Our target was a fibronectin type-III domain-containing protein from Laurasiatheria, possibly just one domain of it: SYRKFQDRCVATAATACDFSELSKYGDHTLRVRAELGDEHSDWVNITFCPIDDTAIGPPGVQVEALANSLHILFLAPRIENEHETWTMKNIYSSWLYHMQYWKNGSDTKYPVTCQYDFEVLRNLEPWTTYCVQVQGFLPDRNKTGQWSEPVCEGTVGDASHPRWLSVSAL

Our starting binder was a nanobody of 117 residues: EVQLVESGGGLVQTGGSLRLSCTASGSISNLKFMGWYRQVPGTQYELVAGIIGEDIIYYEDSVKGRFTISRDNAKNTLYLQMNSLKPEDTGMYYCAGARLGRRKFSWGQGTQVTVSS

Folding the sequences together gives this model.
Amino acid sequence: SYRKFQDRCVATAATACDFSELSKYGDHTLRVRAELGDEHSDWVNITFCPIDDTAIGPPGVQVEALANSLHILFLAPRIENEHETWTMKNIYSSWLYHMQYWKNGSDTKYPVTCQYDFEVLRNLEPWTTYCVQVQGFLPDRNKTGQWSEPVCEGTVGDASHPRWLSVSAL
Amino acid sequence: EVQLVESGGGLVQTGGSLRLSCTASGSISNLKFMGWYRQVPGTQYELVAGIIGEDIIYYEDSVKGRFTISRDNAKNTLYLQMNSLKPEDTGMYYCAGARLGRRKFSWGQGTQVTVSS
């Protein structure tokens, strides 16, 4: 695609230029040259990737437990900039989730890599509490985010009815 | 909490079609997930089809090519078009949705689909 440069520090005698207002998400290409009267050097391009130094927050996690399964919705961390609310997934198309889950009280954690914002954990034991934690992952940069707080939900019995059918009795 | 009401179930012969509707009590544009689940008698509940966000669609392998999920945000309605129905599609079909800021999914009461041979 076509790229267009915006001028910043034009015709300056200063040896520094402030780019601190650029978004800390996404890659930026800057260019600079020396000028003396009507003469100038060739452009030098510099690409920097602020994400390498930026902490990635935890994803949101929402869990619905059925008899032998957990149905899990993920929410990529939001990126607020002025009046627009985007998530990390909107900016980085390679975004994945690393999830781990375990039976409450067990030392054994099972890792799962998830591409989409929704995952189904199948073949789980009924009447059993499972816990889930999730972090973002950018594989092209080998960068992980902060883990979410664990969310723990108990599977139900061999169900002739979903949990919500019993809510009306309460 | 969003309330969900299913309709469109019934009795149909093998090879027939049904269209299920799920109408929400409020806007569905804020639901990060909406989907159809079913329970065949004596089995576990399974996700049949789902819409995640605006454009990610999931289908269970056994229904791919026969079922189509869609939604109409203006009518606050989720649909499941079921074609080429088989007796093994018989079951109670439930609509589910997940809204941000809630711990649990919202579920409808279900609508019965019966496919005769």

Residues are numbered sequentially along each chain, with no antibody scheme. Every structure and binding outcome you will meet here was predicted by computer, and none was measured.

Let's begin with the site. The target's strands offered hydrophobic side chains, Leu73, Leu75 and Phe118, alongside the polar Gln62, Glu64, His71 and Glu153. In the binder's CDR loops, Phe33, Ile52 and Phe105 all converged on target Phe118, while CDR3 made backbone hydrogen bonds to target Gln62 and Glu64. The binder's framework joined in, with Tyr37 bonding to target His71, and Gln39 and Gln44 reaching the target's loops.

Each step made a few replacements in the best design so far, which I'll call the template.

## Step 1: Two phenylalanines

Phe33→Leu with Phe105→His rendered the binder far less potent in predicted binding. In the template, both rings lay against target Phe118, and Phe105 also met target Glu64 and His71. Leucine gave up one ring, and histidine made the other smaller and more polar. That may have loosened the cluster, but the variant could not be placed reliably on the target. We kept the template.

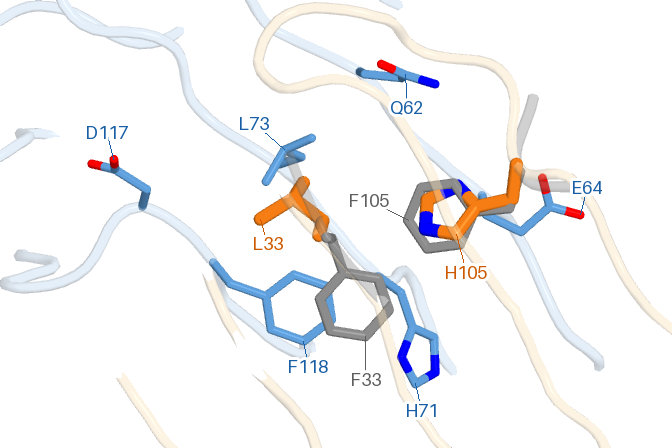
Phe33→Leu and Phe105→His laid onto the template's pose near target Glu64, His71 and Phe118, with old side chains gray, new ones orange and target residues blue. The close-ups each come from a single predicted structure, whose polar contacts are dashed; the text counts only contacts that most of the models share.

## Step 2: Positions 52 and 105

In the modelled complex, the variant with Ile52→Thr and Phe105→Leu bound far less favorably than the template. Binder Ile52 had rested on target Asp117 and Phe118, so both replacements trimmed nonpolar surface around the same target ring. With no dependable pose to inspect, that explanation remained an inference. Neither was kept.

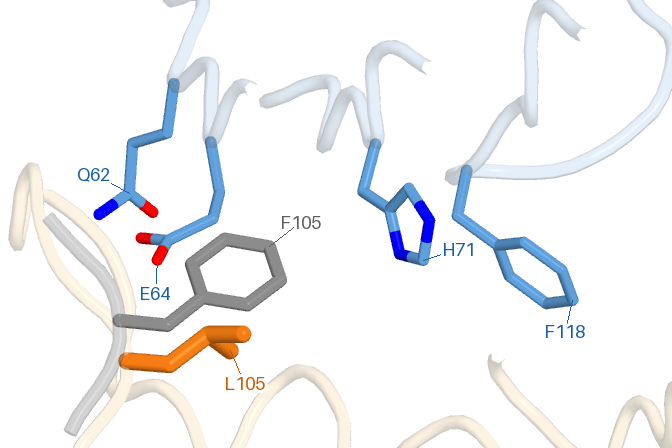
Phe105→Leu beside target Gln62, Glu64, His71 and Phe118.

## Step 3: Polar rings

A quick look at Phe33→His with Phe105→Tyr: they seemed to hurt predicted binding badly, and the template stayed. Both positions remained aromatic, yet no convincing complex emerged. Perhaps the packing around target Phe118 poorly tolerated ring nitrogens or a hydroxyl, which are costly to bury without a partner.

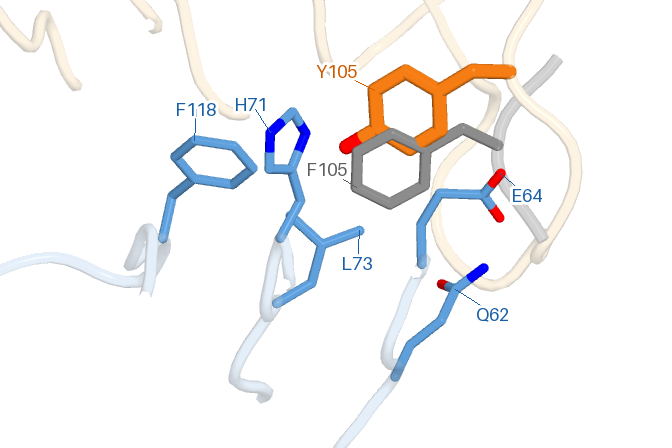
Phe105→Tyr among target Glu64, His71, Leu73 and Phe118.

## Step 4: Across CDR2 and CDR3

Following Ile52→Asn, Leu100→Asn and Arg102→Tyr, the complex was predicted to be less stable. The asparagines put polar amides where the binder had made nonpolar contact with target Phe118 and Leu75, a plausible cost. Binder Arg102 had held target Gln62 through its backbone, and the uncertain pose left the fate of that bond unknown. All three were dropped.

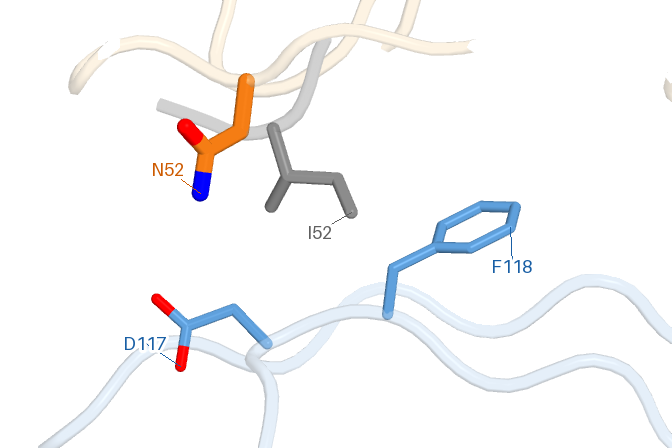
Ile52→Asn laid onto the template's pose, next to target Asp117 and Phe118.

## Step 5: Positions 33 and 102

For this binder, Phe33→Leu with Arg102→Trp greatly hindered computed binding. Again we lost a ring facing target Phe118, this time while adding bulk near target Gln62. Binder Phe105 was untouched, so it was apparently not enough to secure a well-defined pose. The template stood.

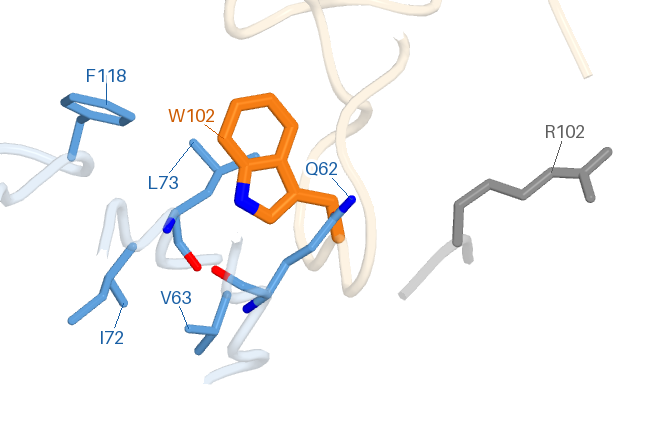
Arg102→Trp laid onto the template's pose, with target Gln62, Val63 and Leu73.

## Step 6: Neighbours in CDR3

Lys104→Phe with Phe105→Tyr left the binder less potent, according to the prediction. Binder Lys104 had formed a salt bridge with target Glu153, though it also sat near the like-charged target Arg163. Phenylalanine removed the charge behind both attraction and repulsion, while tyrosine again added a hydroxyl to a packing ring. The new contacts could not be read with confidence, and we kept neither replacement.

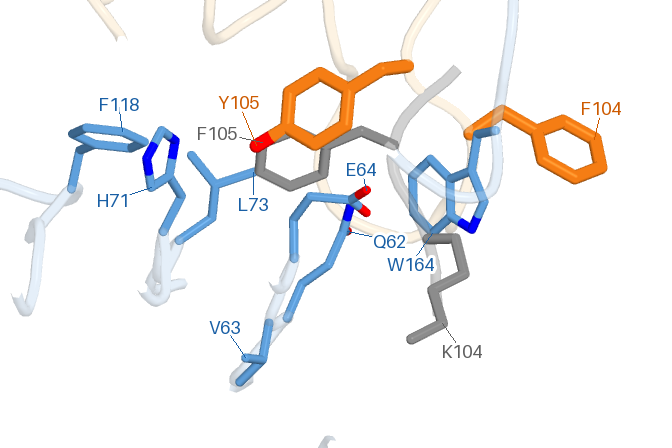
Lys104→Phe and Phe105→Tyr with target Gln62, Glu64, His71, Phe118 and Trp164.

## Step 7: Within CDR1

Modelled with the target, the variant carrying Lys32→Asn and Met34→Ile bound more favorably than the template. Asn32 touched target Leu73 just as lysine had, and position 34 made no lasting contact in either form. The gain appeared elsewhere, as binder Leu100 now reached target Gly60, Val61 and Gln62. A change in CDR1 may therefore have helped CDR3 settle. This became the template.

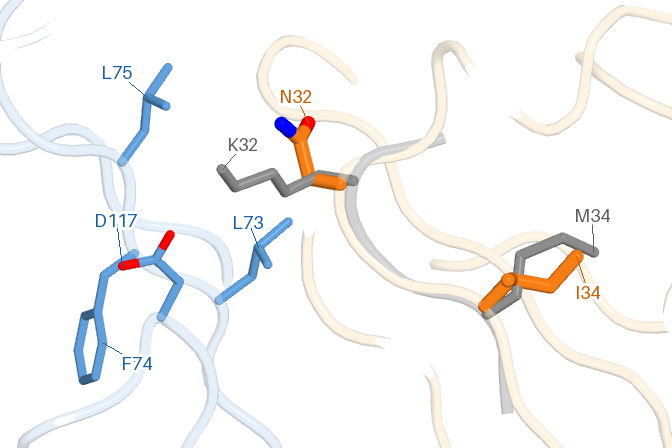
Lys32→Asn and Met34→Ile with target Leu73, Phe74, Leu75 and Asp117.

## Step 8: Positions 58 and 104

A quick check of Tyr58→Met with Lys104→Arg: they seemed to help predicted binding. Tyr58 had hydrogen-bonded to target Arg122, whereas the flexible, nonpolar methionine leaned on target Phe118, which binder Leu47 stopped touching. Position 104 traded its links to target Gln62 and Glu153 for a salt bridge with target Glu64, and it no longer sat close to target Arg163. Either change could have mattered, and both went forward.

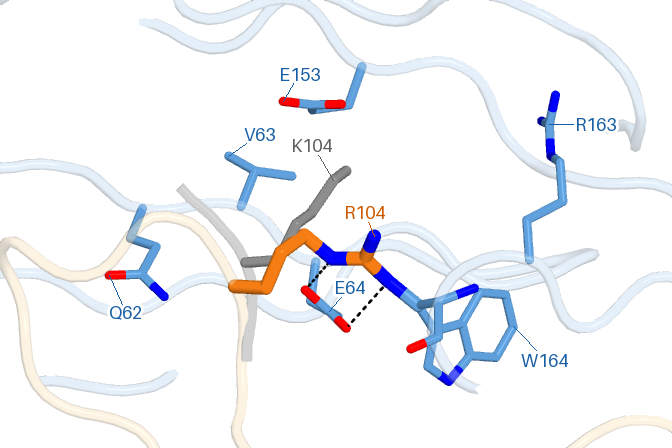
Lys104→Arg amid target Gln62, Glu64, Glu153 and Arg163.

## Step 9: One replacement in each CDR

After Phe33→Tyr, Ile52→Thr and Leu100→Ile, the computed complex was less stable. Tyr33 met target Leu73 and Phe118, but Thr52 only grazed the latter. Ile100 kept target Val61, Leu73 and Leu75 while losing Gly60 and Gln62. Binder Glu54 gained a salt bridge to target Lys89, but also approached the like-charged target Asp117. Thinner packing may have outweighed the gains, and the template was unchanged.

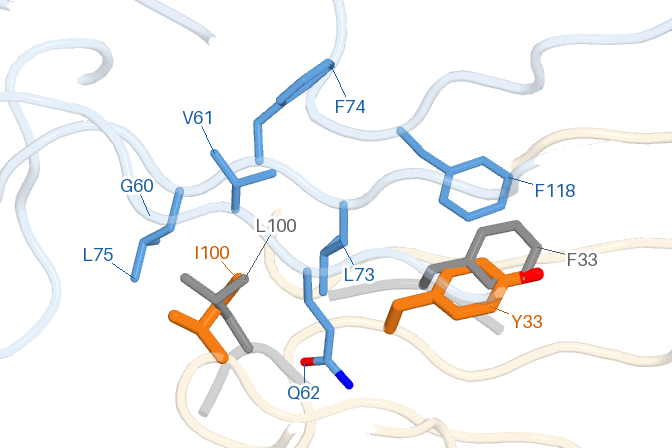
Leu100→Ile and Phe33→Tyr with target Val61, Gln62, Leu73, Leu75 and Phe118.

## Step 10: Positions 31 and 100

In this binder, Leu31→Phe with Leu100→Arg was predicted to help binding. Position 31 had no steady hold on the target before or after. Arg100 kept only target Leu75 from leucine's contacts, but it hydrogen-bonded to the backbone of target Ala76 and lay against target Arg78, despite their shared charge. Its long stem and polar tip may suit that mixed surface.

Nearby, binder Asn32 and Ala98 picked up target Leu75 and Leu73 respectively, and the backbone of binder Arg99 bonded to target Gln62. Binder Arg104 lost its salt bridge. Both replacements entered the template.

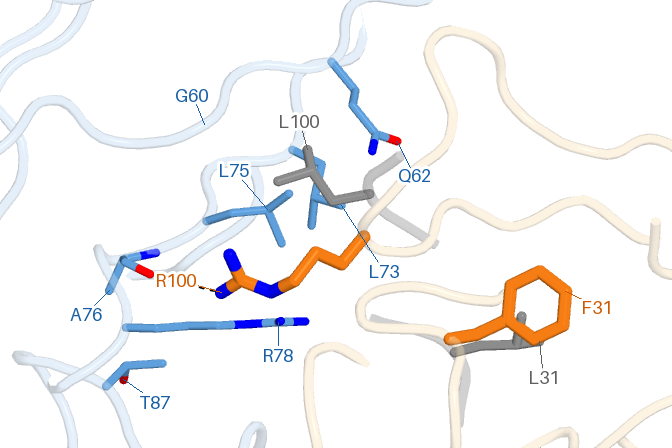
Leu100→Arg and Leu31→Phe with target Gln62, Leu75, Ala76 and Arg78.

## Step 11: Positions 56, 105 and 106

Ile56→Thr, Phe105→Trp and Ser106→Ala made the binder more potent in the prediction. Trp105 retained the packing on target Glu64, His71 and Phe118 and extended it to Val63, though its backbone bond to Glu64 disappeared. Thr56 let go of target Tyr116, and position 106 still had no regular partner.

Elsewhere, binder Phe33 and Ile52 reached target Leu73, while binder Asn32 left it and bonded to target Gln62. Framework contacts with target Leu66 and Ala67 were lost. The larger ring is a tempting explanation, but it was never tried alone. We carried all three forward.

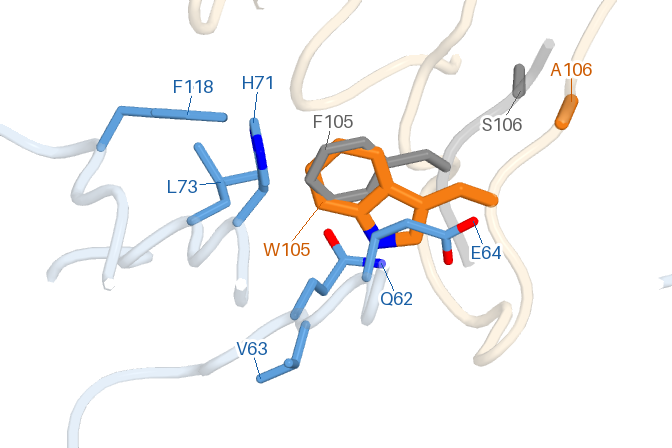
Phe105→Trp and Ser106→Ala with target Val63, Glu64, His71 and Phe118.

## Step 12: Positions 58 and 98

In the computed complex, the variant with Met58→Glu and Ala98→Thr bound far less favorably than the template, and was set aside. Glutamate put a charge where methionine had covered target Phe118. Threonine added a branch where alanine by now sat against target Gln62. Buried charge or crowding could have been responsible, but there was no trustworthy pose to tell us.

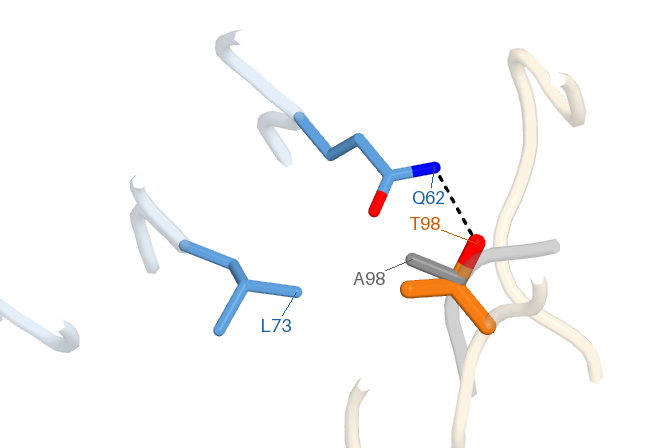
Ala98→Thr near target Gln62 and Leu73.

## Step 13: Branched side chains

A quick pass on Met58→Val with Trp105→Leu: predicted binding seemed to suffer greatly. Both original residues had touched target Phe118, with tryptophan also spanning target Val63, Glu64 and His71. Their replacements were still hydrophobic, so reach and shape probably mattered too, although the variant's placement was too uncertain to show it. We stayed with the template.

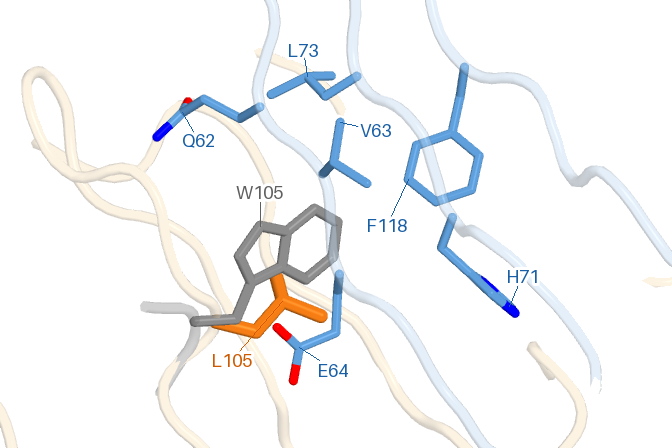
Trp105→Leu laid onto the template's pose, facing target Val63, Glu64, His71 and Phe118.

## Step 14: A hydroxyl and an amide

Following Phe33→Tyr and Arg102→Asn, the complex was expected to be less stable. Tyr33 preserved the contacts with target Leu73 and Phe118, but Asn102 merely brushed target Gln62, where arginine had made a backbone bond. Binder Tyr45 gained target Leu66, and the backbone of binder Trp105 bonded to target Glu64. The lost bond or the added hydroxyl may have cost more than these returned. Neither replacement was retained.

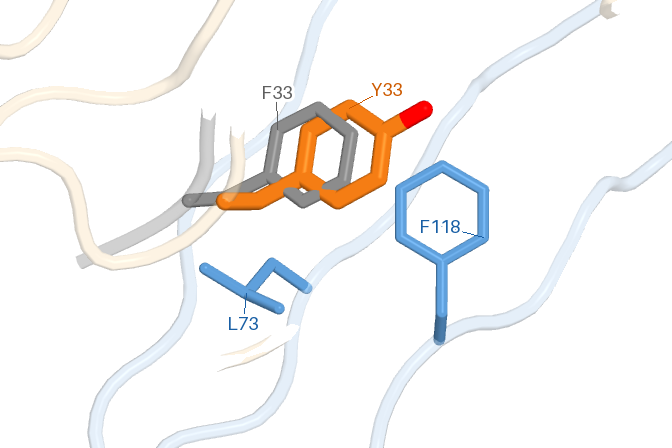
Phe33→Tyr against target Leu73 and Phe118.

## Step 15: Positions 33 and 99

For this binder, Phe33→Tyr with Arg99→His hindered modelled binding. Tyr33 still met target Leu73 and Phe118, and His99 kept the backbone bond to target Gln62. Binder Tyr45 even gained target Leu66 and His161, and binder Arg104 regained its bridge to target Glu64. The contacts did not explain this result, and the template remained.

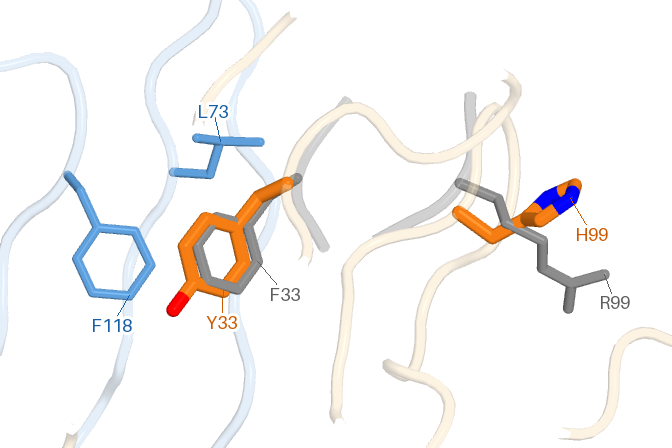
Phe33→Tyr and Arg99→His with target Leu73 and Phe118.

## What the target wanted

The best design overall came from step 11, with a confidently modelled interface and far better predicted binding than the start. It carried Leu31→Phe, Lys32→Asn, Met34→Ile, Ile56→Thr, Tyr58→Met, Leu100→Arg, Lys104→Arg, Phe105→Trp and Ser106→Ala.

Here is its sequence: EVQLVESGGGLVQTGGSLRLSCTASGSISNFNFIGWYRQVPGTQYELVAGIIGEDTIMYEDSVKGRFTISRDNAKNTLYLQMNSLKPEDTGMYYCAGARRGRRRWAWGQGTQVTVSS

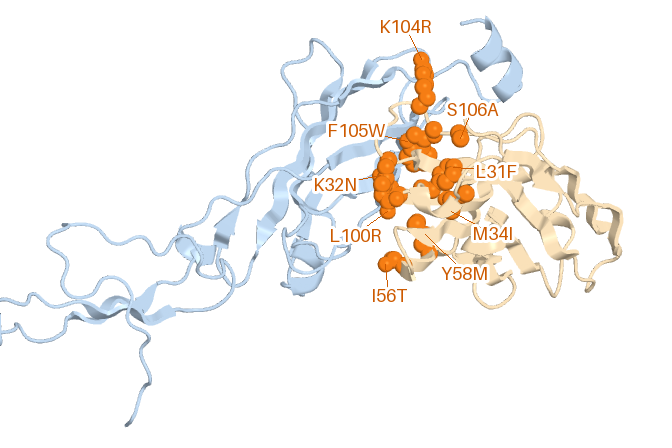
The whole final complex, with the target pale blue, the binder pale orange and side chains that differ from the start as orange spheres.

So what should you take home? Replacements always came in groups, so each preference is an inference. Above all, the predictions favored generous nonpolar packing around target Phe118 and Leu73. On the binder, that meant phenylalanine at 33, isoleucine at 52, methionine at 58 and a large, mostly nonpolar ring at 105, where tryptophan also covered target Val63, Glu64 and His71.

Around that core, they favored a polar rim. Binder Asn32 and the backbones of Arg99 and Arg102 bonded to target Gln62, and binder Arg103 paired with target Glu153. The framework's Tyr37, Gln39, Gln44 and Trp107 bonded to target His71, Ala159, Asn68 and Glu64 respectively.

The predictions disfavored designs with leucine, histidine or tyrosine at binder position 33 or 105, a small polar residue at 52, glutamate or valine at 58, or any of the replacements tried for Arg102. They leaned toward keeping the central side chains large and nonpolar, and placing polar groups where the target offered them a partner.